Q: The target is the DUF1492 domain-containing protein from Gottfriedia acidiceleris, in a sequence that may be only one domain of it: MSRAIYEDTKLSKGIRRKAEQILSSYRNLDALIKIMQMDLPSVKVTPSYELKEGSSGGSVSNTVESMYIRKEEIAERLQQKQQLKIKLDKIHNSLNERKKDIWELRYIRGWFDDLIIAELDISRRQYYREKNALLNLVAEAFYLI
The starting binder is an 89-residue miniprotein: MKIQILYQPSKGRAYVGVRADKSLAEEVLSKINEVLSKFPDAVLTFREDEEDPDKVLFSIWIKLEKGEEVFQEVLEKAREITSDIEVIR

The predicted pose of the binder on its target:
């Protein structure tokens, strides 16, 4: 069936590296999102008391504009991370147990290939087939190929 | 990191892995051999790293009860080469 497409496709070095970085990014993604969520509510726009008093306002206007721009930048980055989290969660939930184990051990925990092969009690050939299939799936899902 | 070291018990054996810049490979191998001269039952293999061709991976398999000792001695010897070391937990 079509499963063989993902297992047999050979990625370029650059695309492979990007797929590996995406998988590794999952490790800290929840914590990063929570930190960014804490920052977003705490960015406050000062009431316009200074505008009402008719101050010469150039620096006041720049300050309010700067806080608004920073809030928009934080919100935009947060949404990008939330969308990434949703997509990676969906990919993770779709995986067989072997690919979930490889993701966890190699890309989250940072274990070396030789140790993972021994721990999962699979052949070196089968390990790299599953690992490459995982990387190909990520590359496809993120439009790297 | 120039050298990454991983110690983990696995399936009745201990694993000590050393992933290093290829440019350090001979020096790292020399230090590993110094340690392993005291552990004749240890099995050492090495290969180019699958993910980064500028890295090499040394894998040491040893009796479970010797794993911590081998790890500590390998870590000490790696520190003689560079201070740029990551220990992976």
């Amino acid at each position: 069936m079509s499963r063989a497409i993902y297992e047999d496709t050979k990625l370029s070095k650059g695309i492979r590296r990007k797929a590996e970085q995406i998988l590794s990014s999952y490790r800290n993604l929840d914590a990063l999102i929570k930190i960014m969520q804490m920052d977003l509510p705490s960015v406050k726009v000062t009431p316009s008391y200074e505008l009402k008093e008719g101050s010469s306002g150039g620096s006041v206007s720049n300050t309010v504009e700067s806080m608004y721009i920073r809030k928009e930048e934080i919100a935009e980055r947060l949404q990008q991370k939330q969308q990434l989290k949703i997509k990676l969660d969906k990919i993770h939930n779709s995986l067989n147990e072997r690919k979930k184990d490889i993701w966890e051990l190699r890309y989250i925990r940072g274990w070396f290939d030789d140790l993972i092969i021994a721990e999962l009690d699979i052949s070196r050939r089968q390990y790299y087939r599953e690992k490459n299939a995982l990387l190909n799936l990520v590359a496809e899902a993120f439009y790297l190929i | 990191m120039k050298i990454q070291i991983l110690y983990q018990p696995s399936k009745g054996r201990a694993y000590v892995g050393v992933r290093a810049d290829k440019s350090l490979a001979e020096e790292v191998l020399s230090k590993i051999n110094e340690v392993l001269s005291k552990f004749p039952d240890a099995v050492l293999t090495f290969r180019e790293d699958e993910e980064d061709p500028d890295k090499v991976l040394f894998s040491i398999w040893i009796k479970l009860e010797k794993g911590e000792e081998v790890f500590q001695e390998v870590l000490e010897k790696a520190r003689e080469i560079t201070s740029d070391i990551e220990v992976i937990r």
Every structure here is computed, and each outcome is judged from those predicted complexes rather than measured at the bench. The first variant is R19M, on the binder's strand 2. How does it compare with the start?

A: Predicted binding is essentially unchanged, so the starting design stays the baseline. R19 lies against the target's F112, with its positive charge close to another positive charge, the target's R106. M19 keeps the F112 contact and removes the like-charge pair. Perhaps that repulsion costs little here, since relieving it brings no visible gain.

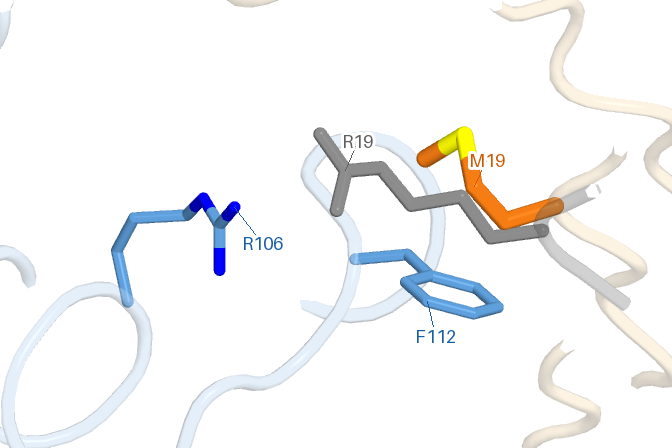
Close-up of R19M, with the old side chain in gray, the new one in orange and the target's R106 and F112 in blue. Only one of the repeated predictions is pictured each time, with dashes for its possible hydrogen bonds; the text follows the consensus of the predictions, so the two can differ.

Q: Next is Y15H, also on strand 2. What happens when this tyrosine becomes histidine?

A: The variant scores far below the baseline, which is kept. In the baseline, Y15 rests against the target's D114 and L115. With H15, the model no longer settles on a trustworthy way of docking the two proteins, so there are no new contacts to read. A likely reason is that histidine, smaller and more polar, covers the greasy L115 less well than tyrosine's larger ring.

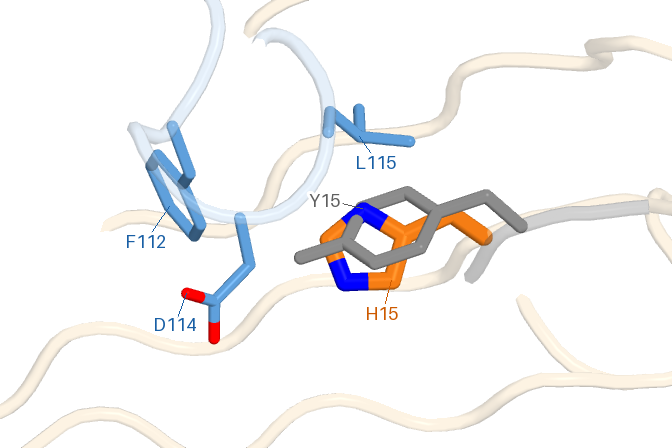
Close-up of Y15H, with the target's F112, D114 and L115.

Q: On strand 1, Q4N shortens a side chain but keeps its amide. Does the interface tolerate that?

A: By the model, no: the variant is much less likely to bind, and the baseline stands. Q4 sits against the target's F112, while N4 leaves the complex without a dependable predicted pose. The amide is the same and only the reach differs, but the contacts alone don't show why so small a change should matter so much.

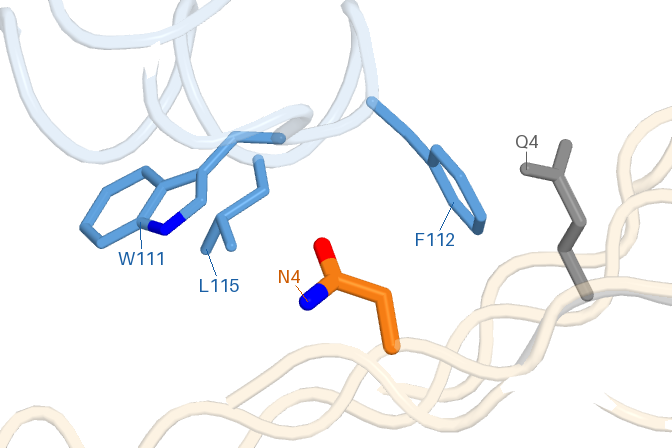
Close-up of Q4N, laid onto the earlier design's pose, with the target's W111, F112 and L115.

Q: G17H puts a ring on strand 2 where there was no side chain at all. How does it rank?

A: Far lower, and the baseline is unchanged. G17 makes only marginal contact with the target's F112, and once histidine is there the predicted docking can't be relied on. The probable problem is size: a bulky side chain now has to fit where glycine took up almost no room.

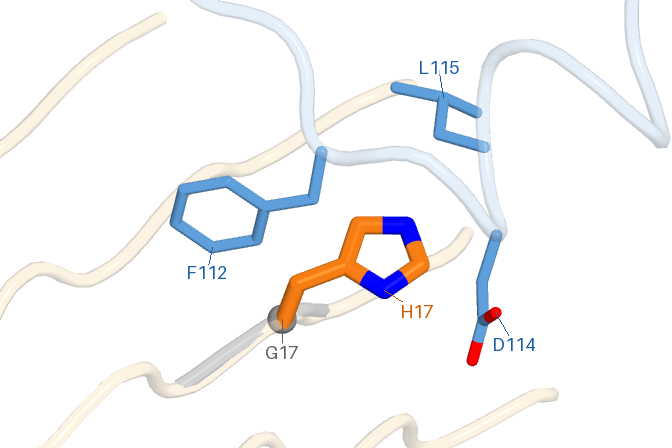
Close-up of G17H, laid onto the earlier design's pose, with the target's F112, D114 and L115.

Q: S10H is on strand 1, replacing a small polar residue with a larger aromatic one. What does the model make of it?

A: The modelled interface improves, and S10H becomes the new baseline. S10 offers a single hydrogen bond to the target's E119. H10 keeps a hydrogen bond to E119 and also lies against the target's L115 and A118. Histidine seems to suit this spot because it is polar enough for the acid and has a ring to cover the nonpolar residues beside it.

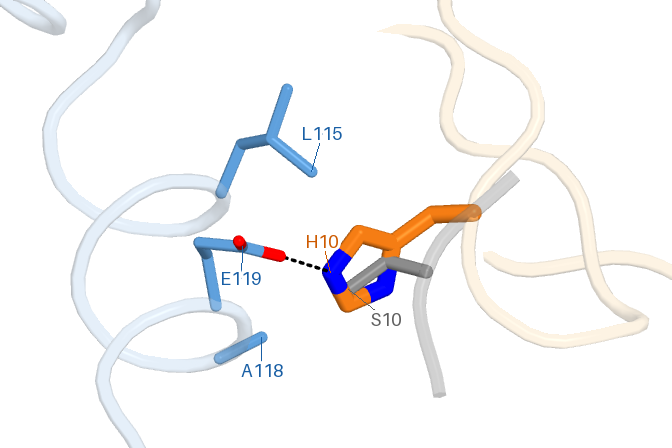
Close-up of S10H, with the target's L115, A118 and E119.

Q: With H10 in place, R13K on strand 2 swaps one positive residue for another. Does it matter?

A: Hardly: the variant ranks level with the baseline, which stays. Neither R13 nor K13 holds a steady contact with the target, and the charge is preserved, so a neutral result is unsurprising. The model does show a new hydrogen bond from the binder's E51 to the target's Y107, but with no accompanying gain in the prediction.

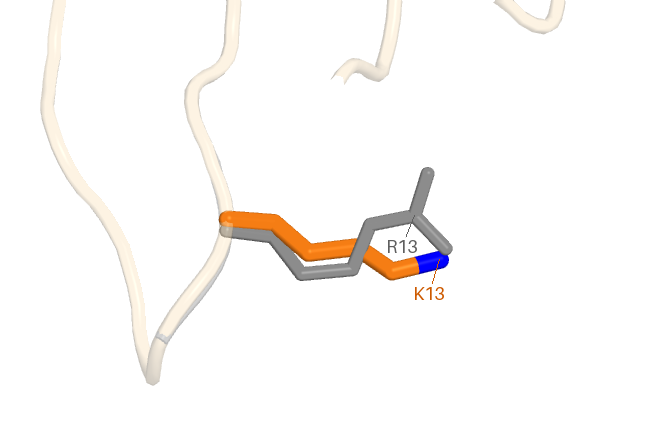
Close-up of R13K, with no target residue near enough to be drawn.

Q: E51D is in the loop after strand 3, and trims an acidic side chain. Is the shorter acid as good?

A: About as good, so the baseline is kept. E51 forms salt bridges with the target's R106 and K131 and lies along K131, though the target's acidic E20 and D113 are also close. D51 keeps both salt bridges, adds one to R16 and loses the packing on K131. The negative charge, which both residues carry, is probably what counts most among these basic neighbors.

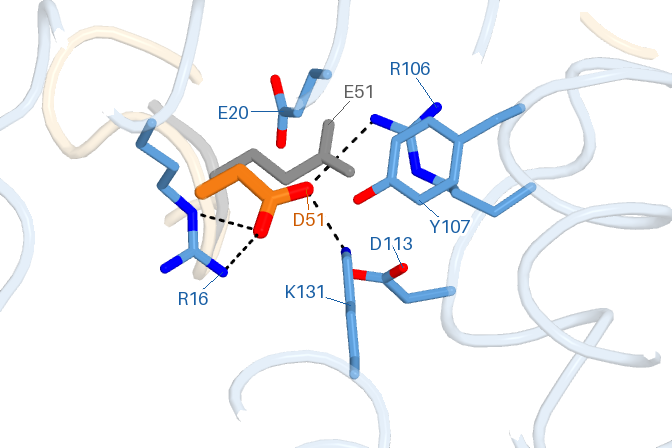
Close-up of E51D, with the target's R16, E20, R106, Y107, D113 and K131.

Q: L6A cuts back a greasy side chain on strand 1. What is the effect?

A: Predicted binding is sharply reduced, and the baseline remains. L6 touches both W111 and F112 of the target; A6 reaches only F112. The binder's Y15 picks up a contact with F112, but this doesn't rescue the variant. The simplest inference is that alanine is too small to cover the tryptophan.

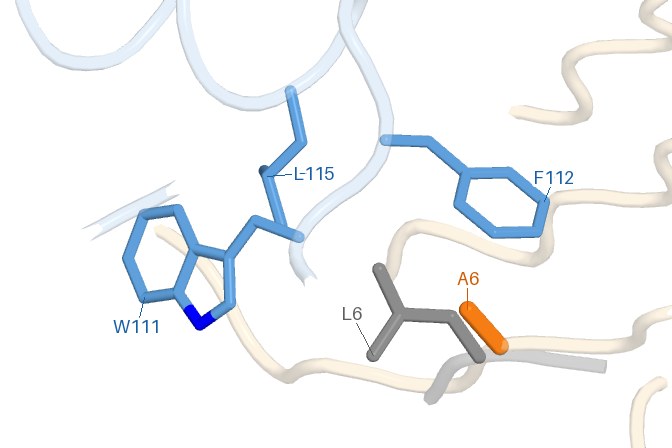
Close-up of L6A, with the target's W111, F112 and L115.

Q: A20E, on strand 2, introduces a negative charge. How does that variant fare?

A: It scores far below the baseline, which is retained. Position 20 has no steady contact with the target before or after the edit, so the damage appears elsewhere. The binder's L6 loses W111 and F112, and Q8 loses W111. In exchange, K2 meets F112, while Q4 touches W111 and hydrogen-bonds to the backbone of G110. The edit may disturb strand 1 indirectly, but the contacts don't show how.

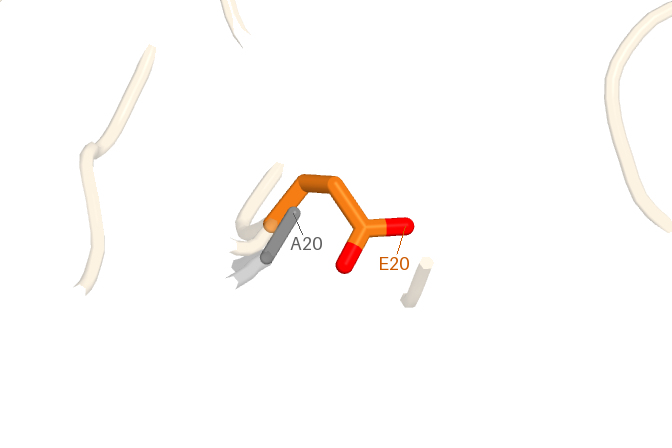
Close-up of A20E, with no target residue near enough to be drawn.

Q: V18M, again on strand 2, trades one nonpolar side chain for a longer one. Any difference?

A: None worth acting on: predicted binding holds steady and the baseline is not replaced. V18 and M18 each graze the target's F112. The extra length gains no firmer contact, which fits the flat result.

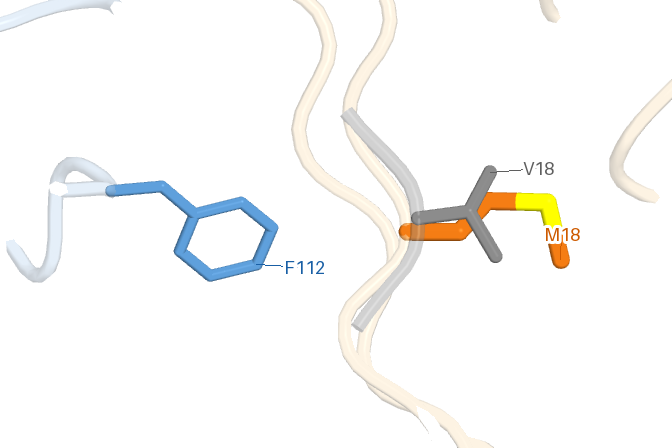
Close-up of V18M, with the target's F112.

Q: K11H is in the loop just after strand 1. Can histidine stand in for lysine there?

A: It appears so, with the variant ranking on a par with the baseline, which carries on. K11 hydrogen-bonds to the backbone of the target's E119, and H11 also forms a hydrogen bond to E119. Both side chains are polar enough to keep that link, which may be why little changes.

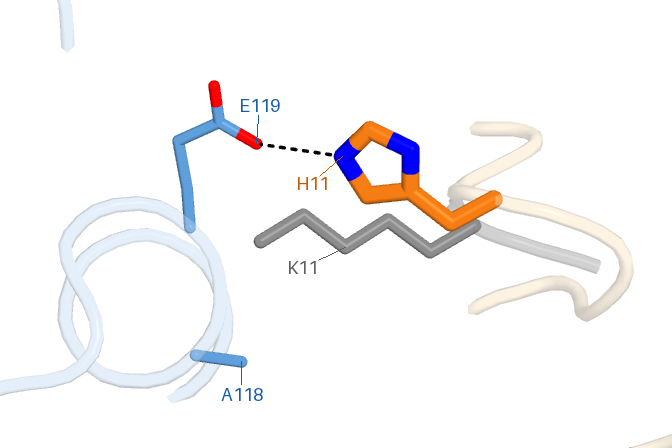
Close-up of K11H, with the target's A118 and E119.

Q: R47H, on strand 3, gives up a long, charged side chain. What does the model predict?

A: The outcome is about even, and R47 stays in the baseline. R47 makes a salt bridge with the target's D114 and lies along R124, whose like charge is close by. H47 hydrogen-bonds to D114 and packs against it, but leaves R124, and the binder's Y15 loses its own contact with D114. These gains and losses may roughly cancel.

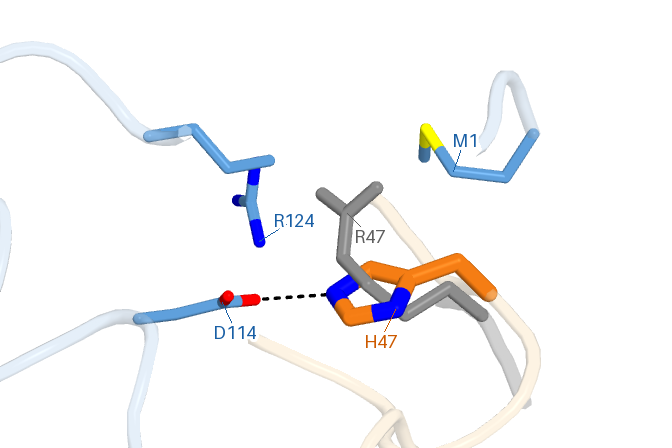
Close-up of R47H, with the target's M1, D114 and R124.

Q: L6W returns to position 6 on strand 1, this time with a much larger side chain. Does the added bulk help or hurt?

A: It hurts badly in the prediction, and the baseline keeps L6. W6 still meets the target's F112 and adds a hydrogen bond to the backbone of G110, but it gives up W111. Around it, H10 loses A118, Y15 exchanges L115 for F112, and R19 loses F112. Tryptophan is probably too big to fit here without disturbing its neighbors.

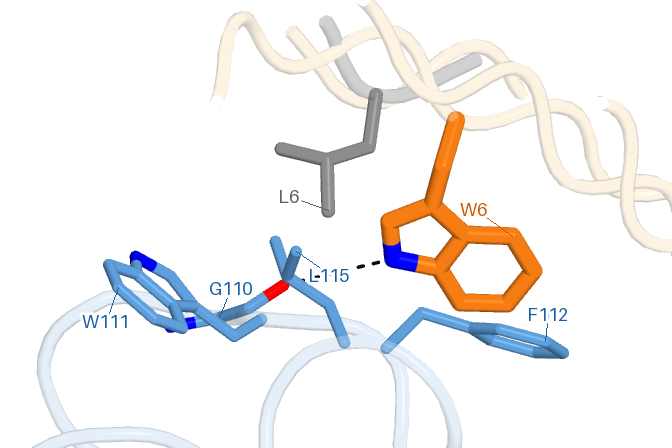
Close-up of L6W, with the target's G110, W111, F112 and L115.

Q: K55I is on strand 4 and turns a charged residue into a greasy one. Where does it land?

A: Above the baseline, so K55I is carried forward alongside S10H. Neither K55 nor I55 has a steady contact with the target, so the benefit isn't explained by anything position 55 touches. The binder's K11 now forms a salt bridge with the target's E119, but whether that accounts for the improvement is uncertain.

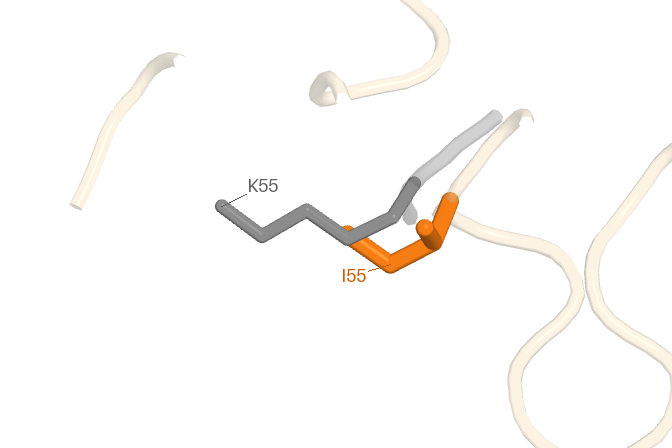
Close-up of K55I, with no target residue near enough to be drawn.

Q: R19Q goes back to position 19 on strand 2, now with a neutral, polar replacement. How does it compare?

A: The variant is far less likely to bind, by the model, and R19 stays in the baseline. Q19 still lies against the target's F112 and removes the like charge near R106, just as M19 did on the earlier baseline without loss. The listed contacts therefore don't explain the drop. Losing the positive charge can't be the whole story either, since methionine lacks it too.

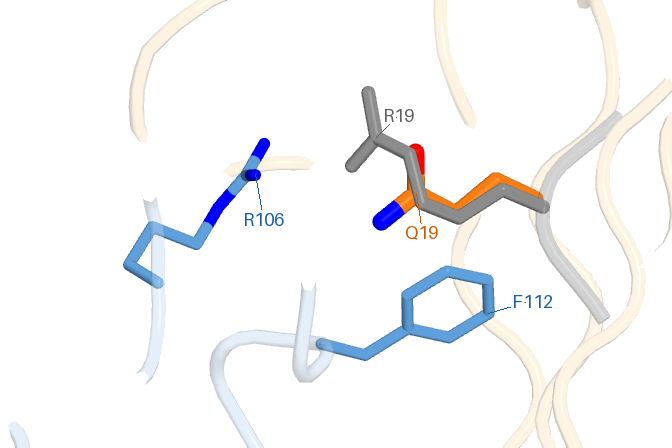
Close-up of R19Q, with the target's R106 and F112.

Q: L6Y tries a ring with a hydroxyl at position 6. Is that a workable compromise?

A: Not in this prediction: the modelled interface deteriorates severely, and L6 is kept. Y6 touches the target's F112 and L115 but not W111. The binder's Y15 gains F112, while L57 loses both F112 and D114. Alanine, tryptophan and tyrosine all lose the W111 contact at this position, which suggests that leucine's size and shape are hard to replace.

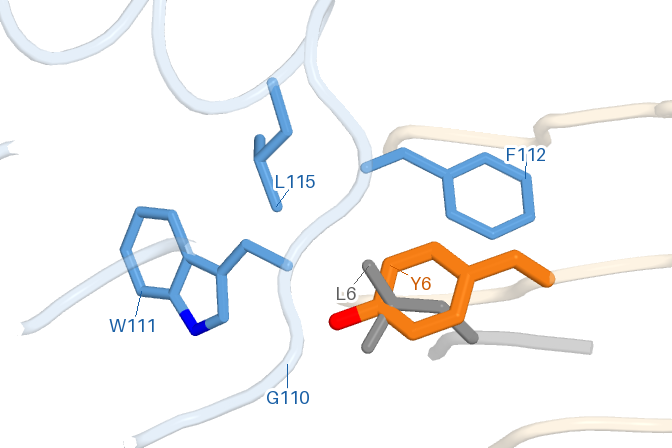
Close-up of L6Y, with the target's G110, W111, F112 and L115.

Q: Q4S revisits position 4 on strand 1 with a small polar residue. What changes?

A: Very little in the ranking, so the baseline keeps Q4. In the current baseline Q4 makes only light contact with the target's F112, and S4 does the same. The salt bridge between the binder's K11 and the target's E119 disappears, yet predicted binding holds, so that bridge doesn't look decisive. Serine is smaller than asparagine, so shortness alone can't explain the poor result for Q4N.

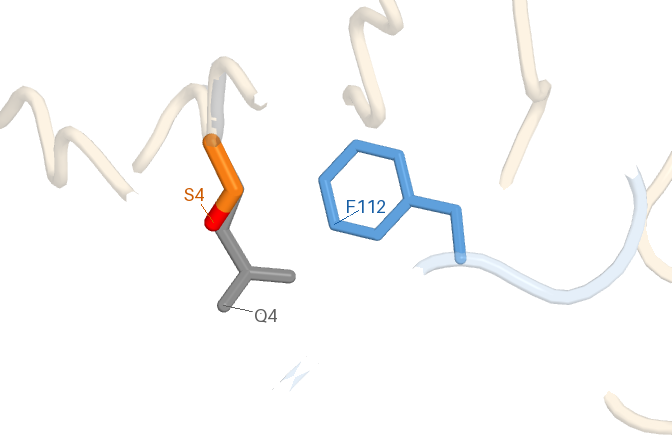
Close-up of Q4S, with the target's F112.

Q: Which design is best overall?

A: The one carrying S10H/K55I, which ranks far above the start and has a confidently predicted interface. Its sequence is: MKIQILYQPHKGRAYVGVRADKSLAEEVLSKINEVLSKFPDAVLTFREDEEDPDIVLFSIWIKLEKGEEVFQEVLEKAREITSDIEVIR

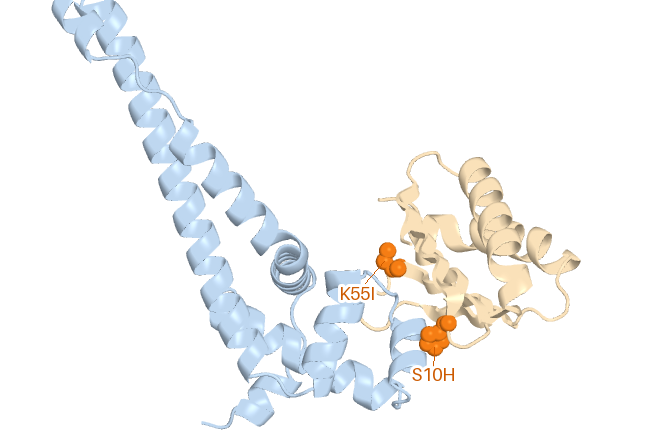
The whole final complex, with the target in pale blue, the binder in pale orange and the side chains that differ from the start as orange spheres.

Q: So what does this target want from a binder?

A: The predictions favor a nonpolar face with charged and polar groups around it. The target's W111, F112, L115 and A118 form the greasy center, met by the binder's L6, Y15, L57, W61 and I88, with Q8 and H10 alongside. Position 6 needs leucine among the residues tried, because smaller and larger ones all fare much worse. Position 15 favors tyrosine over histidine, and position 10 benefits from a side chain that can both cover L115 and A118 and hydrogen-bond to E119.

Around that center, charge matters. An acid at position 51, long or short, suits the target's basic R16, R106 and K131, and the final model also pairs D52 and D54 with K13. Near D114, S59 supplies a hydrogen bond, while position 47 accepts arginine or histidine.

What to avoid is bulk at G17, a negative charge at position 20, and the assumption that similar residues are interchangeable: position 4 takes serine but not asparagine, and position 19 takes methionine but not glutamine, for reasons the contacts leave open. K55I adds a final caution, since a position without steady target contact can still shift the prediction. L57, S59, W61 and I88 were never varied, so their importance is inferred from the modelled contacts alone.